# Tuning a minibinder against an excisionase family protein

The target is an excisionase family DNA binding protein from Chitinophaga.

Target sequence: MESIQIVSLSVAELQQMLDKCAQDAANKAVAHIMAVKHDPNEELTVADLADMFHCSKHTIYRRIKGHKISTVKVGRDIAVKRKFLDLIKKPVVTDK

Starting binder sequence: SPSAKEYAQSVIDRFRRRVENGGPRSVIEVLFFIGRHFIKRGKRQGEDVSEQTRELESLKRRIQ

A model of the two together, with the target as the first chain:
């Protein structure tokens, strides 16, 4: 008698895989736009960065602090300049 | 759990908001790229992404 065994993933494991796919796509998108010459002084708020990288504002704050990235104030928000996107892209030890 | 089509729609919703409300060029371009990426993935996976493709292209034409 032959049987076919289907390996299933838990809901949590599926969600983690899909979130990883979305974050990988975001990183590729940033790499793409960094290859296009554009104003390196364009100001990107923490909310902008969270949107771009598909991650929380908290993760963005941790990366700014961990990589010691200079910030500027845009209205009531903290922002970084576009030229620092390669640093924001890099995780810090506490991300995982 | 979301599919590539569902991720594309989620990104298109965020892209629409940025096109309508304004925002930094880099954010708009990244969201467009991600939306297009998941549309292409959905097509490779056999999903019908015709509505997502039309909406993304329509929003792209509204960008200066």
């Amino acid at each position: 008698m032959e049987s076919i065994q289907i390996v299933s993933l838990s809901v949590a494991e599926l969600q983690q895989m899909l979130d990883k796919c979305a974050q990988d796509a975001a990183n590729k998108a940033v790499a793409h736009i960094m290859a296009v010459k554009h104003d390196p002084n364009e100001e990107l708020t923490v909310a902008d960065l969270a949107d771009m990288f598909h991650c929380s504002k908290h993760t963005i704050y941790r990366r700014i602090k961990g990589h010691k990235i200079s910030t500027v104030k845009v209205g009531r928000d903290i922002a970084v300049k576009r030229k620092f996107l390669d640093l924001i892209k890099k995780p810090v030890v506490t991300d995982k | 759990s979301p599919s590539a089509k569902e991720y594309a729609q989620s990104v298109i919703d965020r892209f629409r908001r940025r096109v309508e409300n304004g925002g930094p060029r880099s954010v708009i371009e990244v969201l467009f790229f991600i939306g297009r990426h998941f549309i292409k993935r959905g097509k490779r996976q056999g999903e019908d992404v015709s509505e997502q493709t039309r909406e993304l292209e329509s929003l792209k034409r509204r960008i200066q």

All structures and outcomes here come from computed predictions rather than measurements.

## 1. A4P/S26I

Binder A4, in helix 1, has no lasting target contact. Binder S26, in helix 2, hydrogen-bonds to target E42 and R82.

The pair is predicted to be severely damaging, so the starting binder remains the reference. No reliable bound arrangement emerges. Isoleucine lacks serine's hydroxyl and proline can disrupt a helix, so either could be responsible.

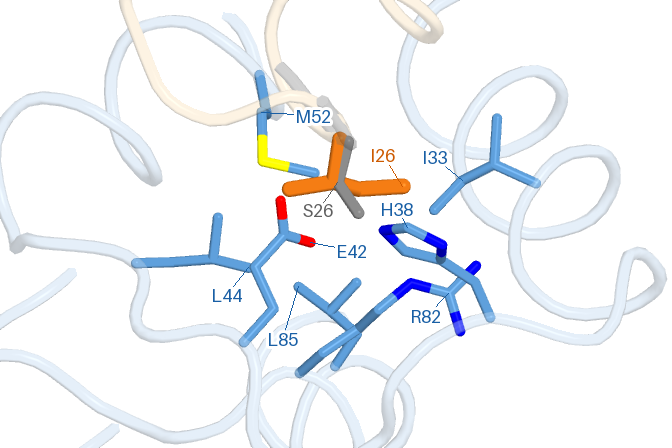
S26I overlaid on the reference pose near target E42 and R82, with the old side chain gray, the new one orange and target residues blue. Here and below, any dashes link polar atoms that lie close in one sampled model; the discussion ignores those that don't recur across predictions.

## 2. S1W/S26N

The binder's terminal S1 has no consistent partner, while S26 bonds to target E42 and R82.

This design scores far below the reference and cannot be placed with confidence. Asparagine is polar, but may be too long to reproduce serine's bonds. The tryptophan could also contribute.

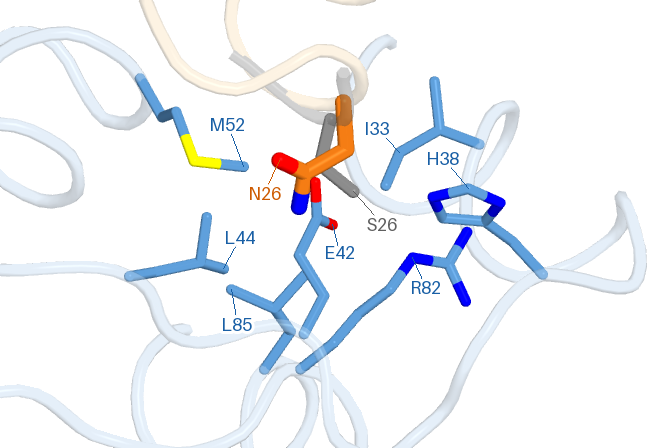
S26N superimposed on the reference pose beside target E42 and R82.

## 3. Y7D/I34L

Binder Y7, in helix 1, rests against target L18, and binder I34, in helix 2, against target A26.

The combination is predicted to be advantageous and becomes the reference. D7 hydrogen-bonds to target H54, and L34 lies against target A25, A26 and H54. Binder S1 and R18 also gain packing with target Q15 and D48, respectively. Engaging the histidine plausibly helps, although both substitutions take part in that.

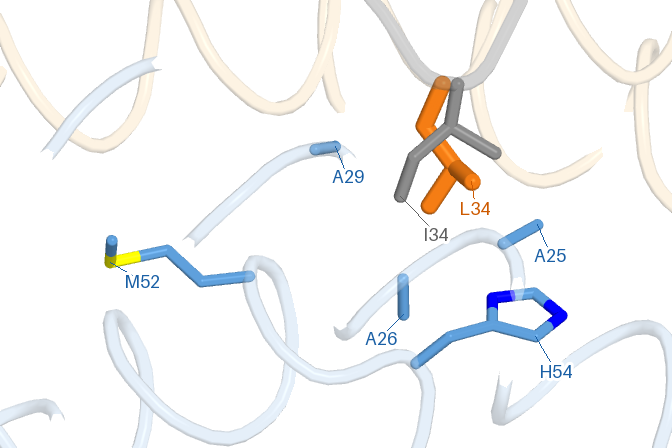
I34L with target A25, A26 and H54.

## 4. L34S/H37E

Binder L34 contacts target A25, A26 and H54. One turn along, binder H37 also meets A25.

The design outperforms the reference in silico and replaces it, carrying Y7D forward too. S34 only grazes target A26, A29 and M52, while E37 keeps the A25 contact and forms a salt bridge with target K28. The charge pairing may outweigh the lost packing, or a small residue may simply suit position 34.

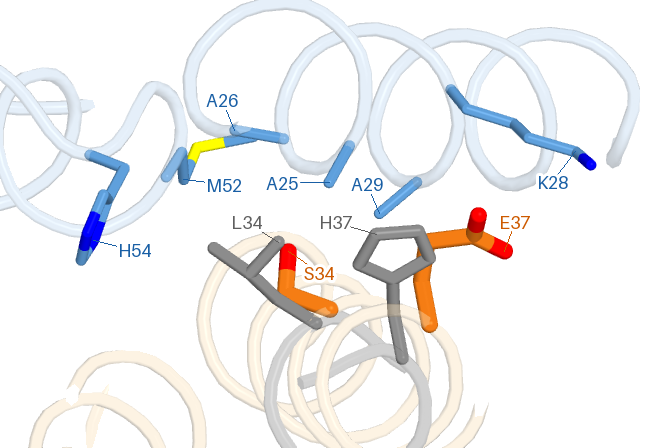
L34S/H37E among target A25, A26, K28 and M52.

## 5. D7R/G35A

Binder D7 hydrogen-bonds to and leans on target H54. Binder G35 has no regular partner.

Predicted binding is much weaker, and both substitutions are dropped. R7 pairs with target D19 and touches A22, while binder A35 stays uninvolved. Binder R14 gains hydrogen bonds but loses its salt bridge to target D51, suggesting that a new charge pair can cost a more useful one.

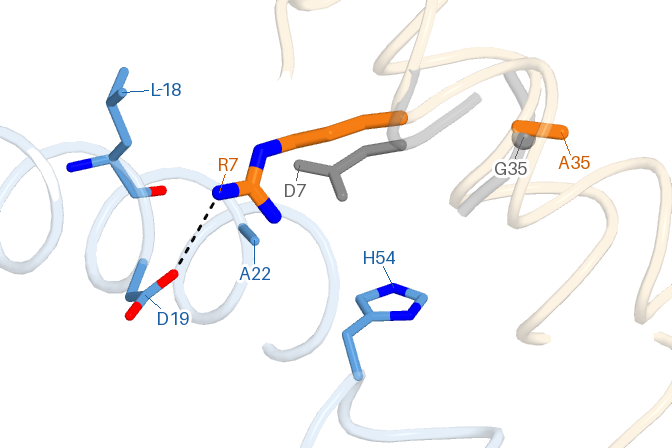
D7R/G35A with target D19, A22 and H54.

## 6. R18L/P24H

Binder R18 forms salt bridges with target D48 and D51. P24, in the binder's loop, nestles against target E42, L44 and D48.

The design underperforms heavily in silico. L18 has no stable contact, and although H24 hydrogen-bonds to target E42 and the E43 backbone, binder R25 lets go of target H38 and E42. Removing a positive charge from an acidic patch and disturbing the loop are both likely costs.

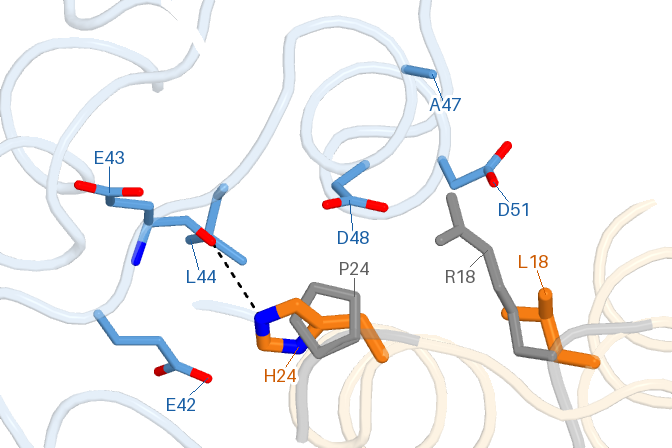
R18L/P24H near target E42, E43, D48 and D51.

## 7. S26N/F38I

Binder S26 bonds to target E42 and R82, and the ring of binder F38 covers target A22, A25 and H54.

The result falls far below the reference, with no dependable pose. Every replacement of S26 so far has accompanied a large loss, which points to a need for serine, though losing the aromatic ring may matter too.

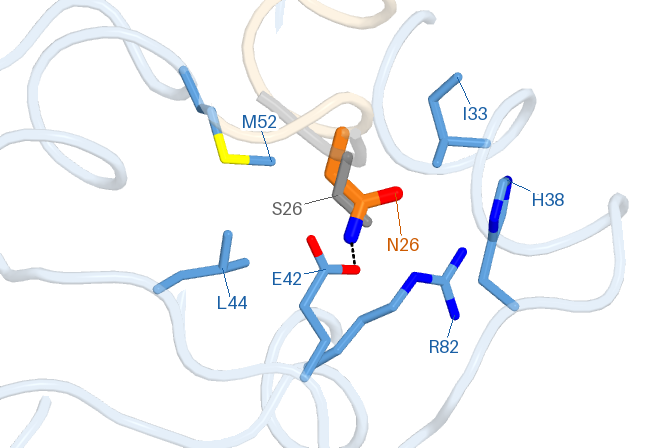
S26N with target H38, E42 and R82.

## 8. E29Y/S34W

Binder E29 brushes target I33, and binder S34 lightly meets target A26, A29 and M52.

These substitutions are predicted to be highly damaging. Y29 lies against target I33 and H38, while W34 contacts target A25, A26 and H54 and bonds to the M52 backbone. However, binder D7 loses its bond to H54, and binder S1 leaves target L18 and D19. The added bulk probably displaces helix 1.

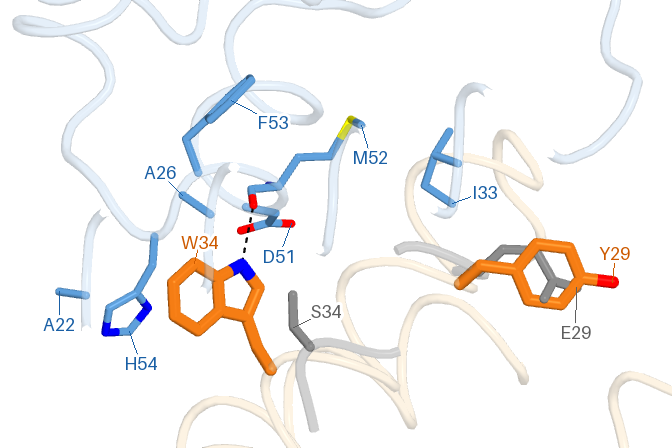
E29Y/S34W with target A26, I33, M52 and H54.

## 9. S10N/F33Q

Binder S10 just reaches target H54, while binder F33 rests on target A29 and H32.

The pair is predicted to be tolerated, scoring about level with the reference, which is kept. N10 has no persistent contact, and Q33 retains phenylalanine's partners. Position 33 apparently needs no aromatic ring, perhaps because glutamine's methylene groups cover similar ground.

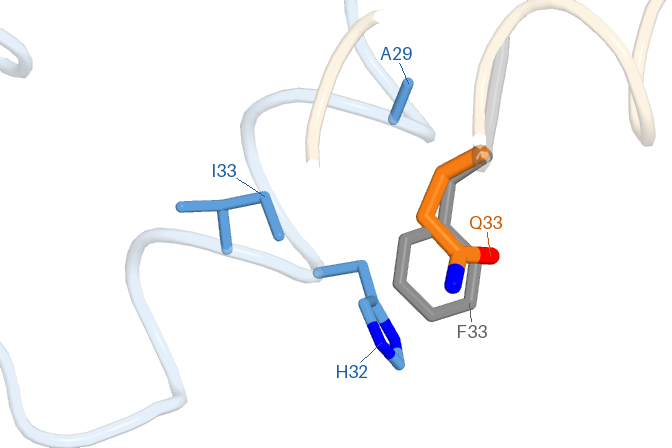
F33Q beside target A29 and H32.

## 10. D7Y/V30Y

Binder D7 bonds to target H54. Binder V30 sits against a hydrophobic patch formed by the target's own V30, I33 and M52.

Computed binding is far weaker. Y7 touches target A22 and H54 without aspartate's hydrogen bond, and Y30 extends its contacts to target A29 and F53. Binder R14 loses its salt bridge to target D51, and binder P24 its packing with target E42. The large rings may shift the whole binder.

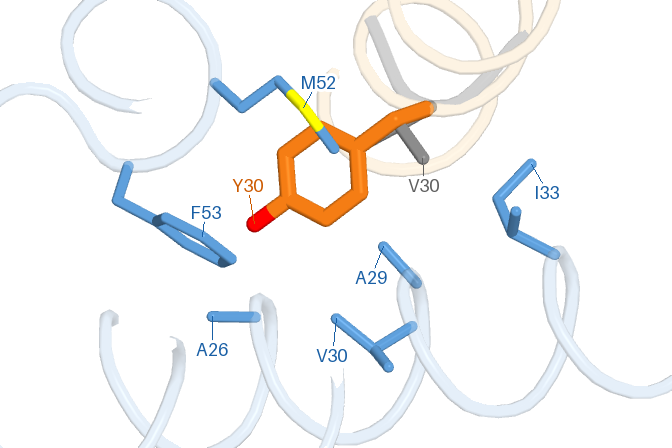
V30Y amid target V30, I33, M52 and F53.

## 11. E29S/E37R

Binder E29 skims target I33, while binder E37 touches target A25 and pairs with K28.

This design scores below the reference. S29 settles against I33, and R37 keeps glutamate's neighbors but puts positive charge beside K28. Repulsion in place of a salt bridge is the likely cost, consistent with design 4, though E29S is not ruled out.

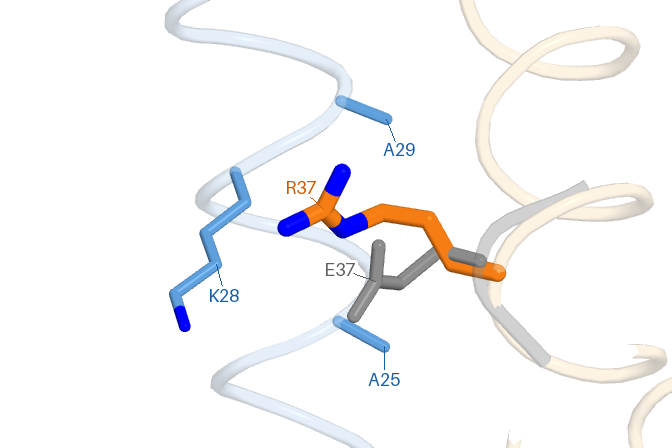
E37R next to target A25 and K28.

## 12. S1N/R18K

In the reference, binder S1 contacts target Q15 and L18 and hydrogen-bonds to D19 and the Q15 backbone. Binder R18 bridges target D48 and D51.

Predicted binding is weaker. N1 loses the D19 bond, and K18 pairs only with D48. Arginine's broad guanidinium group may span the aspartates better than lysine's amine, but either loss could explain the decline.

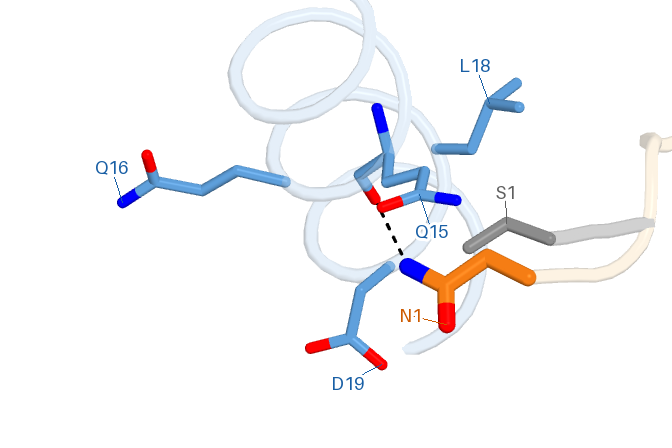
S1N near target Q15, L18 and D19.

## 13. D7L/R14E

Binder D7 engages target H54, and binder R14 forms a salt bridge with target D51.

The design underperforms drastically in silico, and its placement is uncertain. Leucine's side chain cannot hydrogen-bond to the histidine, and glutamate would probably repel the aspartate.

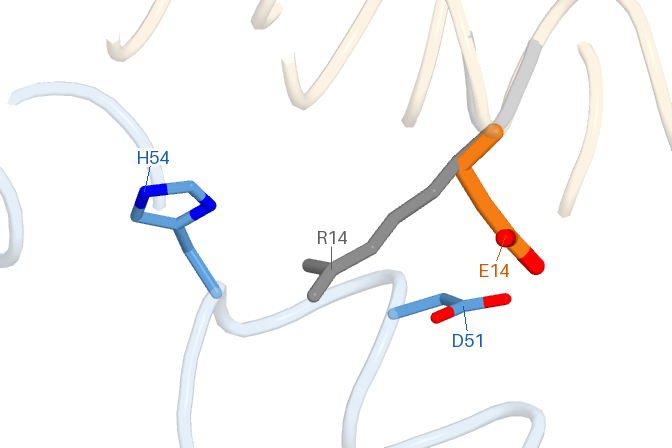
R14E overlaid on the reference pose with target D51 and H54.

## 14. V27D/K40E

Binder V27 tucks against target D48 and M52. Binder K40 lies near the similarly charged target K28.

The pair is predicted to be very damaging, and no convincing complex forms. K40E might be expected to ease repulsion, so suspicion falls on V27D, which would set a carboxylate beside both an acid and a nonpolar methionine.

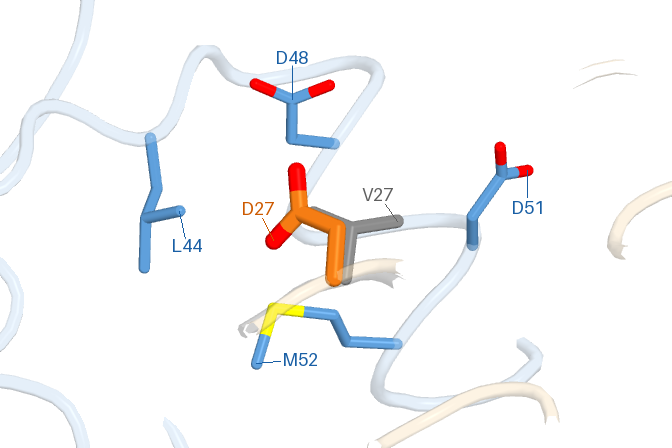
V27D superimposed on the reference pose near target D48 and M52.

## 15. P24S/E29F

Binder P24 fits against target E42, L44 and D48, whereas binder E29 hardly reaches target I33.

The design scores far below the reference. With no trustworthy pose, contacts cannot explain why. Serine might loosen the loop that proline stiffens, or phenylalanine might crowd the interface.

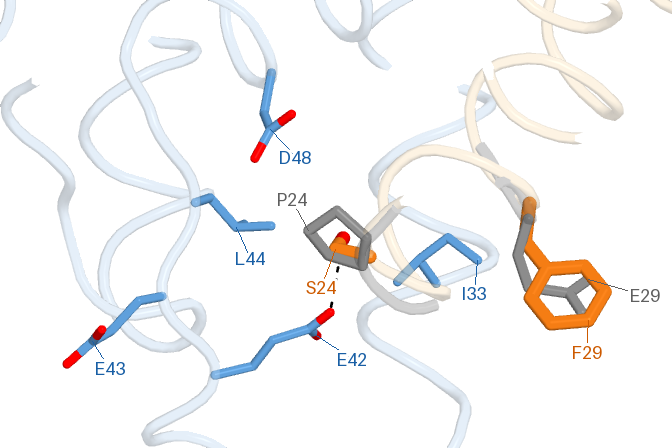
P24S/E29F with target I33, E42, L44 and D48.

## 16. E29P/F38L

Binder E29 has only marginal contact with target I33, while binder F38 spans target A22, A25 and H54.

Modelled binding is much weaker, with no well-defined arrangement. Proline may distort helix 2, and leucine may cover the flat alanine surface less well than a ring.

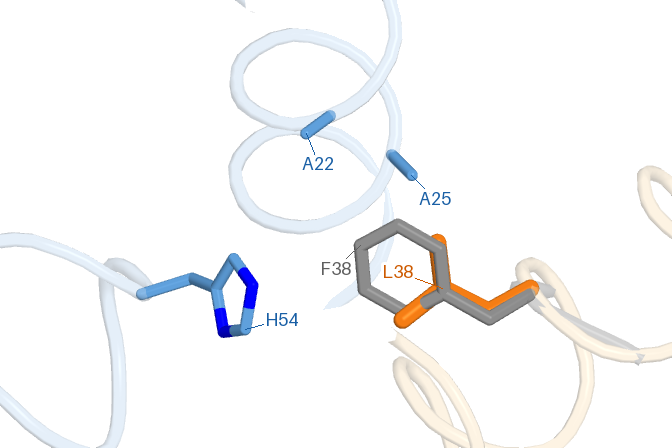
F38L placed on the reference pose beside target A22, A25 and H54.

## 17. D7P/V27I

Binder D7 bonds to target H54, and binder V27 adjoins target D48 and M52.

This combination is predicted to be strongly damaging. I27 adds contact with target L44, but P7 leaves H54 and merely grazes target L18. Binder R14 loses its salt bridge to target D51, and binder S1 its hold on target L18 and D19. Proline probably disturbs helix 1, leaving isoleucine's own effect unknown.

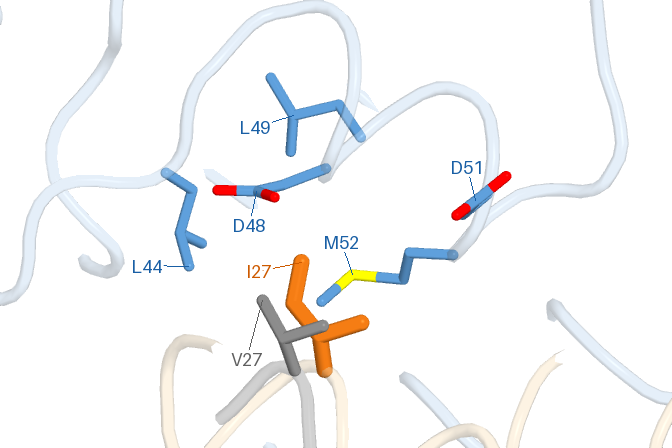
V27I among target L44, D48 and M52.

## What the target wants from a binder

Design 4 is the best overall. It carries Y7D/I34S/H37E relative to the starting binder, scores far above it, and has a confidently predicted interface.

Final binder sequence: SPSAKEDAQSVIDRFRRRVENGGPRSVIEVLFFSGREFIKRGKRQGEDVSEQTRELESLKRRIQ

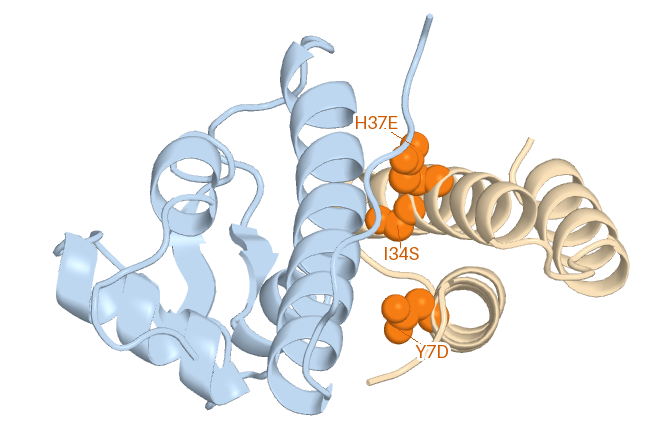
The final complex, with the target pale blue, the binder pale orange and the side chains of Y7D/I34S/H37E as orange spheres.

Because substitutions come in pairs, preferences at single positions are inferences. On binder helix 1, the predictions favor aspartate at 7 for target H54, and arginines at 14 and 18 for the acidic patch of target D48 and D51. In and beside the binder's loops, they favor serine at 1 for target D19, proline at 24 against target L44, and serine at 26 for target E42 and R82.

Along binder helix 2, they favor compact hydrophobic residues at 27 and 30 against target M52, glutamate at 37 opposite target K28, and phenylalanine at 38 over target A22 and A25. Binder position 34 can be small, and 33 accepts glutamine.

The predictions argue against like charges facing target K28, D48 or D51, new prolines within the helices, and bulky aromatics at binder positions 29, 30 and 34. Extra local contacts appear to be a poor trade when they cost established polar pairings elsewhere.